Mutating a nanobody against ribosomal protein bS6

The target is small ribosomal subunit protein bS6 from Streptococcus pyogenes serotype M3.

Target sequence: MAKYEILYIIRPNIEEEAKNALVARFDSILTDNGATVVESKDWEKRRLAYEINDFREGLYHIVNLEATDAAALNEFDRLSKINGDILRHMIVKLDA

Starting nanobody, numbered sequentially along the chain: QGQLVESGGGLVQPGGSLRLSCADAGDTFSGYYMAWYRQAPGKERELVARISSGGNTLYADFVKGRFTISRDNAKSTLYLQMNSLKPEDTAMYYCARLEDVDGGPIWDPYWGQGTRVTVSA

Co-folded model of the target and the binder:
């Protein structure tokens, strides 16, 4: 069982209901592929007057999860890359 | 392949300040994303702040402007200036070098040993 953190950025102009559905869908992608979602939460909305190179204005969501293999993480990566509402994602292994 | 060594932790009163340092003994520091994570008792390790090789920063929501991440590539040293500290900031603070050996979607950090920060009245 390894622990992971996923940070992803959702386009800032998404409607609230669509954002909630997207988050729920991507949480389900993780659990349907063998992960346990420990926590899934929004950060406060961040809008910057200027662009920060690796991150842009958007709705930030963070997920803490546990998994025994990479199946859920790979499926998350695959589906997030083709989703037009997800601008960036980063998956980090938290165990040493 | 250097070891990451954190320092600067300690006991501080609420409202106080600490400056954490992380020295990278290796010669690879300048090309990598660097980060501070923390782990409070009974909780998961969580992102505090991240800085790219070019100096671009990202802060976790809970930081709320109280912390500043910085790096000195010439000294291979990462810093975290922590101001207005609160009891909930009590945790082990870890330096991380974010490496992606295979270019895949999952980053597997090289972790330091950690430095303890305790904020209590």
């Amino acid at each position: 069982m390894a622990k992971y953190e996923i940070l992803y950025i959702i386009r800032p102009n998404i409607e609230e209901e669509a954002k909630n559905a997207l988050v729920a869908r991507f949480d389900s992608i993780l659990t349907d592929n063998g992960a346990t979602v420990v926590e899934s939460k929004d950060w406060e909305k961040r809008r910057l007057a200027y662009e920060i190179n690796d991150f842009r204005e958007g709705l930030y969501h963070i997920v803490n999860l546990e998994a025994t293999d990479a199946a859920a993480l790979n499926e998350f990566d695959r589906l997030s890359k083709i989703n037009g509402d997800i601008l960036r994602h980063m998956i980090v292994k938290l165990d040493a | 392949q250097g070891q990451l060594v954190e320092s600067g932790g300690g006991l501080v009163q609420p409202g106080g300040s600490l400056r954490l340092s992380c020295a990278d003994a290796g010669d690879t520091f300048s090309g990598y994303y660097m980060a501070w994570y923390r782990q409070a008792p009974g909780k998961e390790r969580e992102l505090v702040a991240r800085i790219s090789s070019g100096g671009n920063t990202l802060y976790a929501d809970f930081v709320k402007g109280r912390f500043t991440i910085s790096r000195d590539n010439a000294k291979s040293t990462l810093y975290l200036q922590m101001n207005s500290l609160k009891p909930e900031d009590t945790a082990m603070y870890y330096c991380a070098r974010l490496e992606d050996v295979d270019g895949g979607p999952i980053w597997d950090p090289y972790w330091g040993q950690g430095t303890r920060v305790t904020v209590s009245a």

All structures and binding effects described here are computed, and none is measured.

1. What does R50W+S52N+L58K+W107F do to the starting nanobody? The mutant is predicted to be deleterious. In the binder's CDR2, R50 rests on target M90, while W50 also reaches target L7, F55 and Y60. N52 gains a contact with target F55, and K58 adds a salt bridge to target E44. In CDR3, F107 keeps the tryptophan's partners. The binder shifts, however, and its D61 leaves target W43 and E44. Added contacts need not mean a better fit, and the starting design is kept.

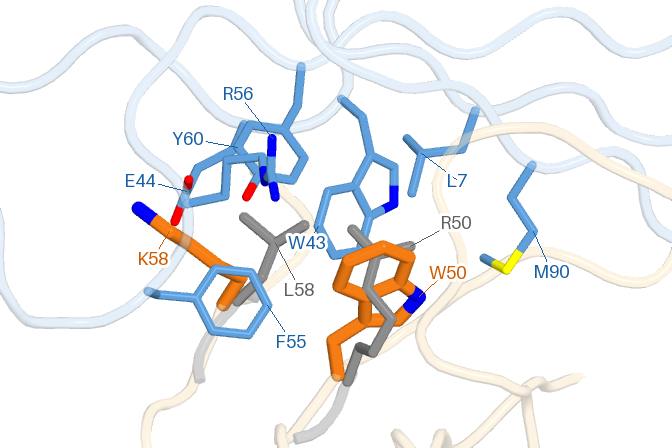
L58K and R50W near target W43, E44, F55 and M90, with the old binder laid onto the new pose, old side chains gray, new ones orange and target residues blue. Only one of the repeated predictions is pictured each time, with dashes for its possible hydrogen bonds; only those that persist from model to model count as bonds in the text.

2. How does Y33H+R50F+N56L+L58M fare? It is predicted to be strongly deleterious. Beforehand, binder R50 and L58 lie against target M90 and Y60, while Y33 in CDR1 and N56 in CDR2 have no stable partner. The mutant cannot be placed reliably on the target, so contacts cannot tell us which mutation is responsible.

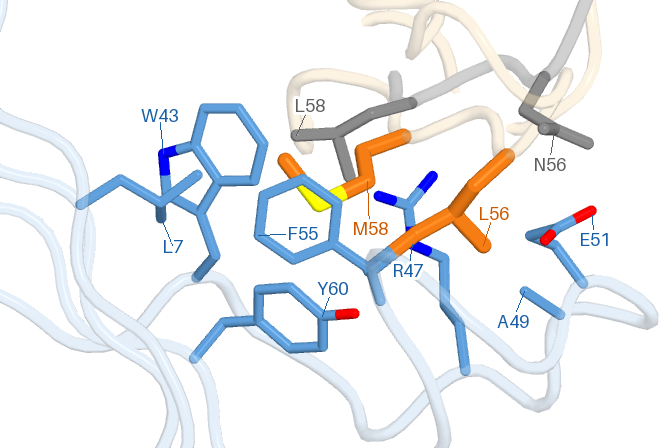
L58M and N56L, with target L7, W43, F55 and Y60.

3. What follows from P109Y alone? The prediction is a strongly deleterious effect. This CDR3 proline sits against target V92, and with tyrosine no dependable binding arrangement emerges. The site may lack room for a large aromatic ring, although there is no trustworthy structure to confirm this.

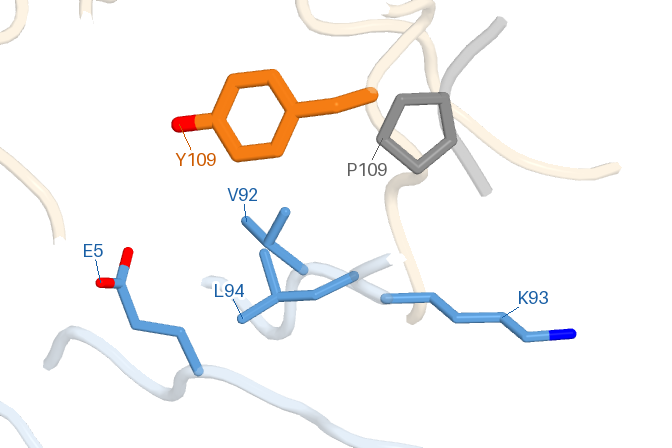
P109Y beside target E5, V92, K93 and L94.

4. Does P105A, at another CDR3 proline, make a difference? It is predicted to be neutral. Proline leans on target D77, whereas alanine makes a backbone hydrogen bond with target I91. Elsewhere, binder D61 loses its salt bridge to target R46, and binder I106 leaves target Y4. Gains and losses may cancel, and the mutation is not adopted.

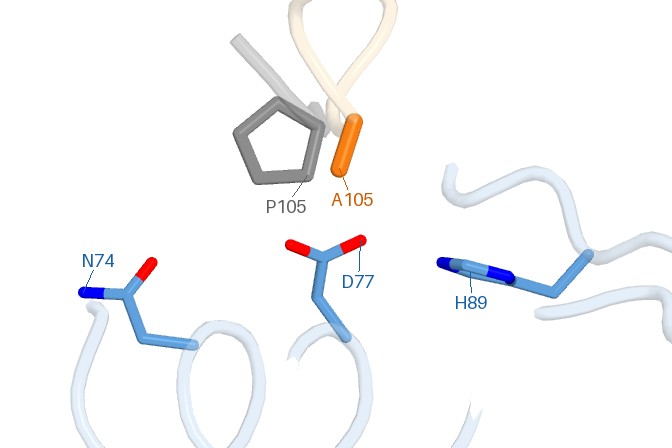
P105A with target N74, D77 and H89.

5. What is the effect of L58I+P105T+I106F+D108Q? Together they are predicted to be deleterious. I58 extends from target Y60 to L7 and W43, T105 bonds to the backbone of target I91, and F106 trades target Y4 for D77. Position 108 remains peripheral. As in the first mutant, the binder moves and its D61 parts from target W43 and E44. That rearrangement may outweigh the local gains, but it cannot be assigned to one mutation.

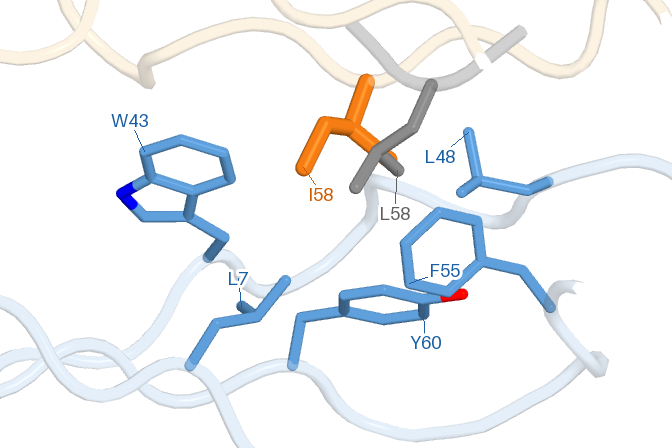
L58I among target L7, W43, F55 and Y60.

6. What about Y33L in CDR1? A neutral result is predicted. The tyrosine has no lasting contact, and leucine only grazes target M90. Binder L47 and L98 gain packing against target W43 and V92, while the salt bridge to target R46 disappears. Position 33 seems to contribute little in this setting, and tyrosine stays.

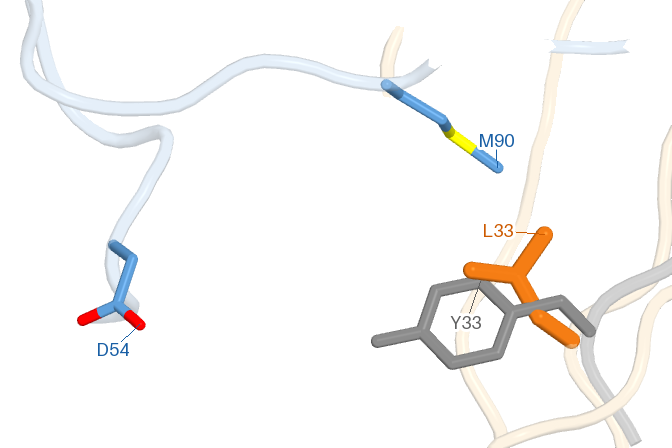
Y33L near target D54 and M90.

7. How does the binder respond to T57A+Y59E+P105G+P109Q? The combination is predicted to be strongly deleterious. A57 and E59 in CDR2 only skim the target. G105 exchanges packing on target D77 for a backbone bond to I91, and Q109 adds a hydrogen bond to the backbone of target K93. The binder also repositions, and its D61 loses packing on target W43 and E44 and the bridge to R46. Replacing both prolines may loosen CDR3, and E59 brings a negative charge near target E44, but neither cause is isolated.

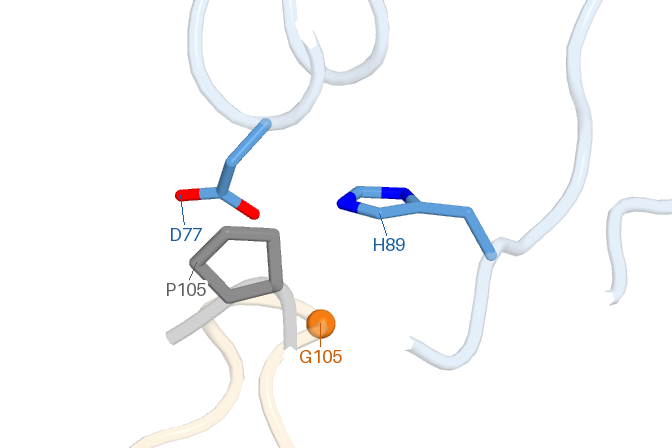
P105G near target D77 and H89, with the old binder laid onto the new pose.

8. What comes of R50F+N56Y+P105N+I106L? This mutant is predicted to be strongly deleterious. It alters the residues that meet target M90 and D77, along with I106, which lies on target Y4, L73 and I91. No credible complex is obtained. R50F also appears in the second mutant, which makes it a suspect without proving it the cause.

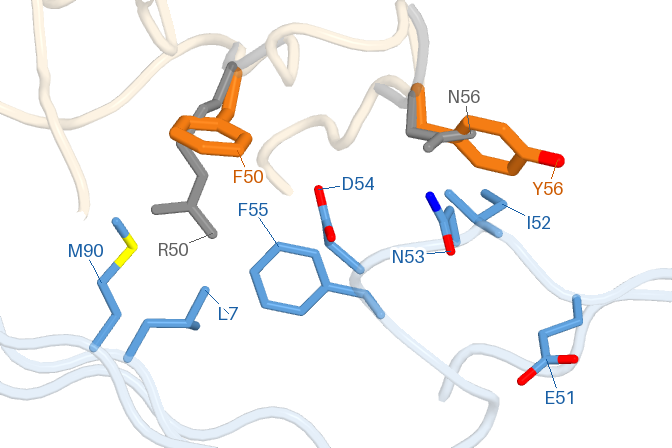
N56Y and R50F near target N53, D54, F55 and M90, with the mutant laid onto the earlier design's pose.

9. Does N56S change anything? It is predicted to be neutral. Asparagine has no regular partner here, and serine merely brushes target N53. Exchanging small polar residues at the rim plausibly costs and gains little, so N56 remains.

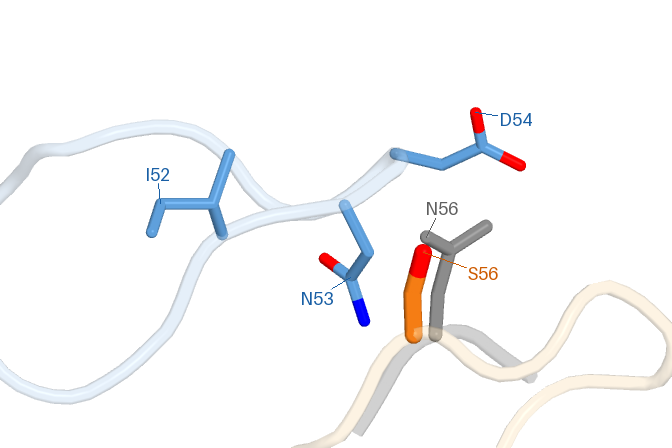
N56S alongside target I52, N53 and D54.

10. Where does Y33I+P105T+W107Y+D108Q lead? The predicted effect is deleterious. I33 and Q108 hardly reach the target, while T105 adds target H89 and a backbone bond to I91. Y107 preserves the backbone bonds to target I91 and K93 but gives up V92, and binder I106 loses target Y4 and L73. Binder D102 also approaches the like-charged target D77. Poorer hydrophobic packing and repulsion could both contribute.

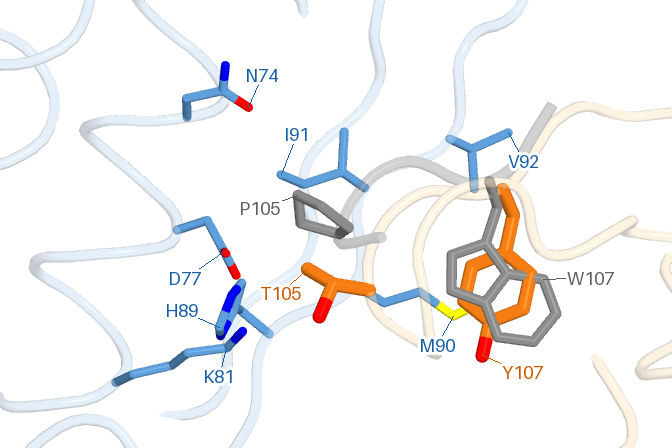
W107Y and P105T with target D77, H89, M90, I91 and V92.

11. How does Y33S+R50W+W107F+D108F compare with the best design so far, still the starting one? It is predicted to be deleterious. S33 makes no stable contact, W50 and F107 retain their predecessors' partners, and F108 settles against target K93. The binder shifts, and its framework residues Y37 and W111 lose packing on target E5 and L94. The cost may therefore lie away from the mutated sites.

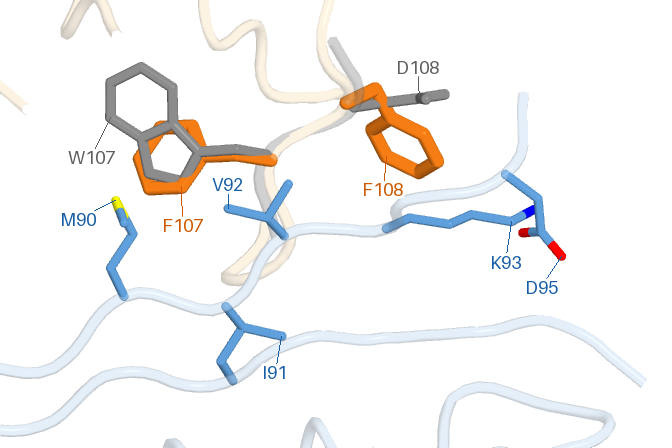
W107F and D108F beside target M90, V92, K93 and D95.

12. What happens with Y33R+N56H+I106W+W107M? The set is predicted to be deleterious. H56 finds target Y50 and E51, and M107 maintains the contacts of W107. However, R33 brings a positive charge close to target R88, and W106, despite its size, lacks isoleucine's contact with target Y4. Repulsion or an awkward fit might account for the result.

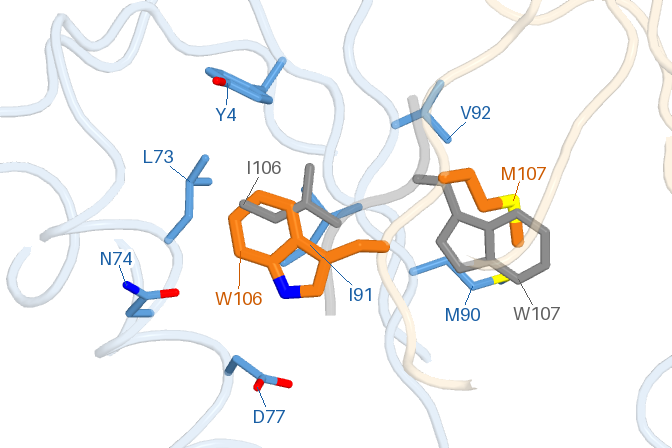
W107M and I106W with target Y4, L73, M90, I91 and V92.

13. What does S52P do in CDR2? The prediction is neutral. Neither serine nor proline holds a contact with the target in this pose. The loop appears to tolerate a more constrained backbone without profiting from it, and S52 is retained.

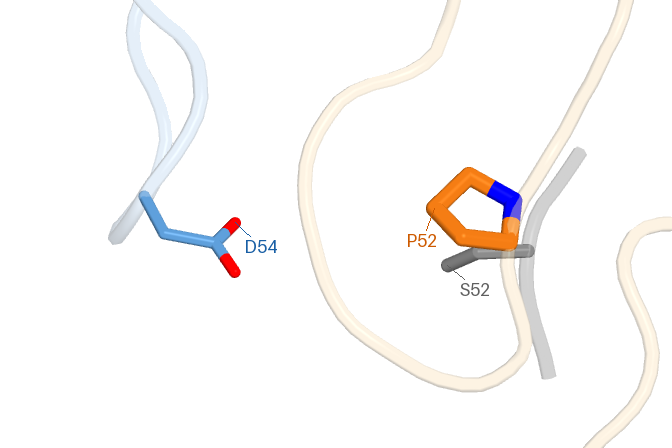
S52P near target D54.

14. How does R50G+Y59Q+P105I+I106L turn out? It is predicted to be deleterious. Glycine removes the side chain that met target M90, and Q59 stays marginal. I105 and L106 make only glancing contacts where their predecessors packed against target D77, L73 and I91. With the binder displaced, its K64 also loses the salt bridge to target E44. The interface seems to loosen in several places at once.

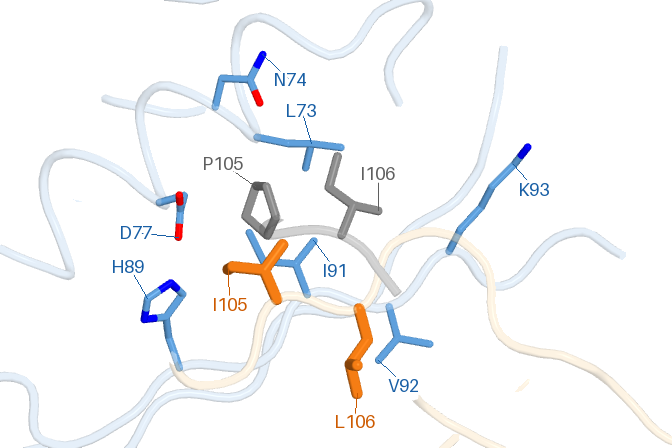
I106L and P105I with target L73, D77, H89 and I91.

15. What is the result of Y59G on its own? This mutation is predicted to be deleterious. Both residues scarcely meet target W43 and R46, so direct contacts do not explain it. Binder L47 gains target W43, but binder K64 loses its bridge to target E44. Tyrosine may support the local fold, which would fit the deleterious predictions for the mutants carrying E59 and Q59.

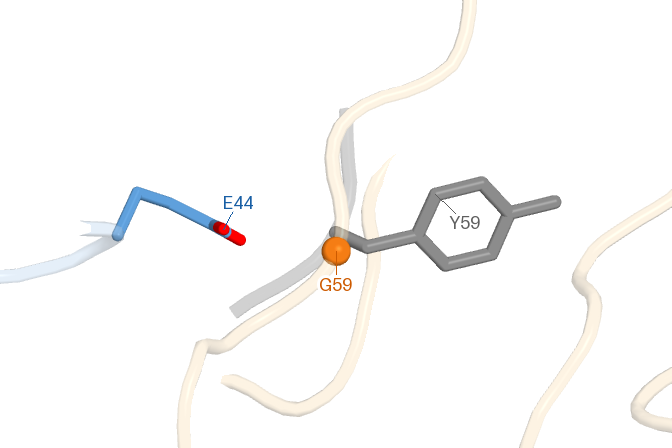
Y59G with target E44.

16. What should we expect from R50Y+N56F+P105T+W107V? A deleterious effect is predicted. Binder Y50 keeps target M90, and F56 gains target L48 and F55. In CDR3, T105 loses proline's contact with target D77, while V107 holds the backbone bonds but no longer reaches target M90. Valine may be too short, though the other mutations leave this uncertain.

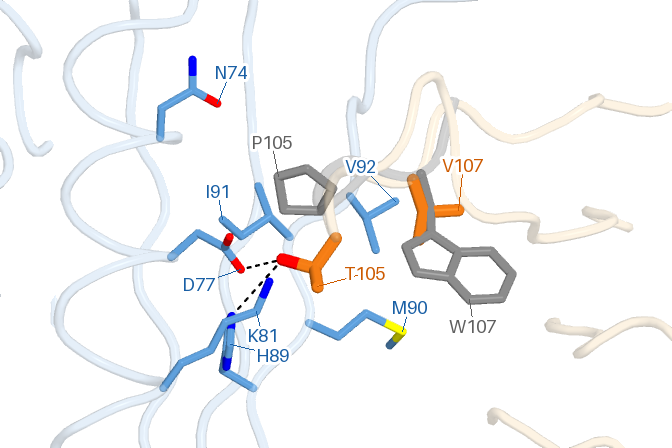
W107V and P105T near target D77, M90, I91 and V92.

17. What does W107F do by itself? It is predicted to be beneficial, and this mutant becomes the best design so far. Like tryptophan, phenylalanine lies on target M90 and V92, with backbone bonds to I91 and K93. Binder P109 gains target K93, while binder D61 loses its bridge to target R46. These changes do not clearly explain the gain, but the smaller ring may sit more comfortably on the hydrophobic strand. The first and eleventh mutants also carry W107F, so their other mutations apparently mask its benefit.

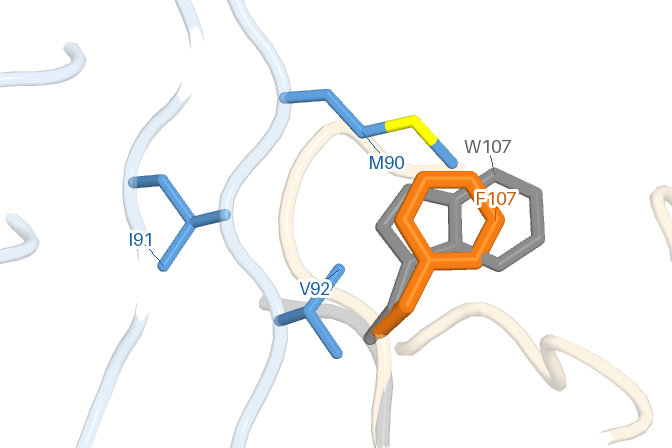
W107F against target M90, I91 and V92.

18. With W107F carried forward, what does adding V101I+P105T+I106F+P109A do? The combination is predicted to be beneficial and is kept. I101, like valine, has no stable partner. T105 retains the contact with target H89 and the backbone bond to I91 that P105 makes in the W107F design, but releases D77. F106 covers target L73, D77 and I91, where isoleucine reaches only I91 in that design. A109 trades packing on target V92 and K93 for L94 and a backbone bond to K93, plausibly because alanine has the amide hydrogen that proline lacks. Binder R50 also gains a salt bridge to target E5, and binder G104 a hydrogen bond to target R88. No single mutation can take the credit, and P105T+I106F also occurs in the fifth mutant, so context seems to matter.

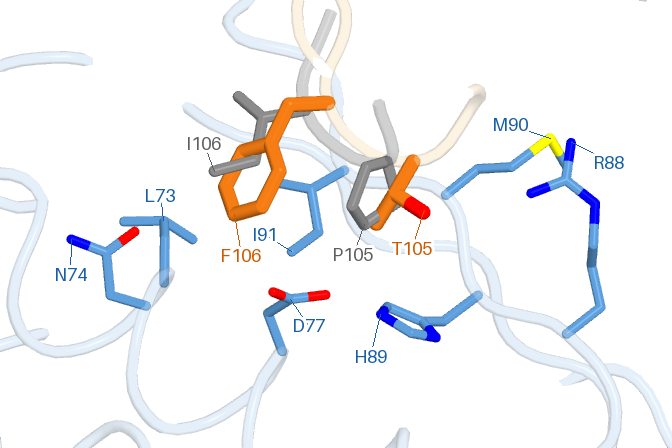
P105T and I106F with target L73, D77, R88, H89 and I91.

The best design overall carries V101I+P105T+I106F+W107F+P109A, all in CDR3, which together are predicted to be strongly beneficial relative to the start. Its interface is modelled with confidence.

Final sequence: QGQLVESGGGLVQPGGSLRLSCADAGDTFSGYYMAWYRQAPGKERELVARISSGGNTLYADFVKGRFTISRDNAKSTLYLQMNSLKPEDTAMYYCARLEDIDGGTFFDAYWGQGTRVTVSA

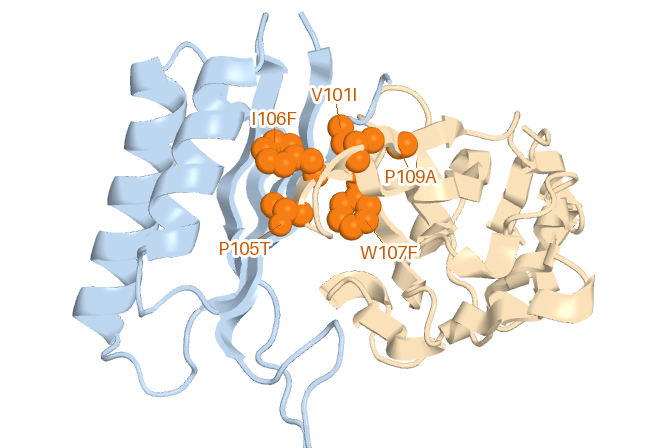
The whole final complex, with the target pale blue, the binder pale orange and side chains that differ from the start as orange spheres.

For this target, the predictions favor a CDR3 that pairs with the strand containing target I91 and K93, through the backbone of binder positions 105, 107 and 109. Phenylalanine at 107, over target M90 and V92, is the only mutation predicted to help alone. Threonine at 105, phenylalanine at 106 reaching the target's helix at L73 and D77, and a small alanine at 109 are favored as part of a group.

The predictions also favor keeping the surrounding surface: aromatic binder Y37 and W111 at target E5 and L94, positive R50 opposite target E5, hydrophobic L47 and L58 around target W43, and Y33 over target D54 and F55 in the final pose. They disfavor tyrosine at 109 and glycine at 59. With less certainty, since the evidence comes from combined mutations, they argue against replacing R50, thinning the packing at 106 and 107, or bringing like charges near target D77 and R88.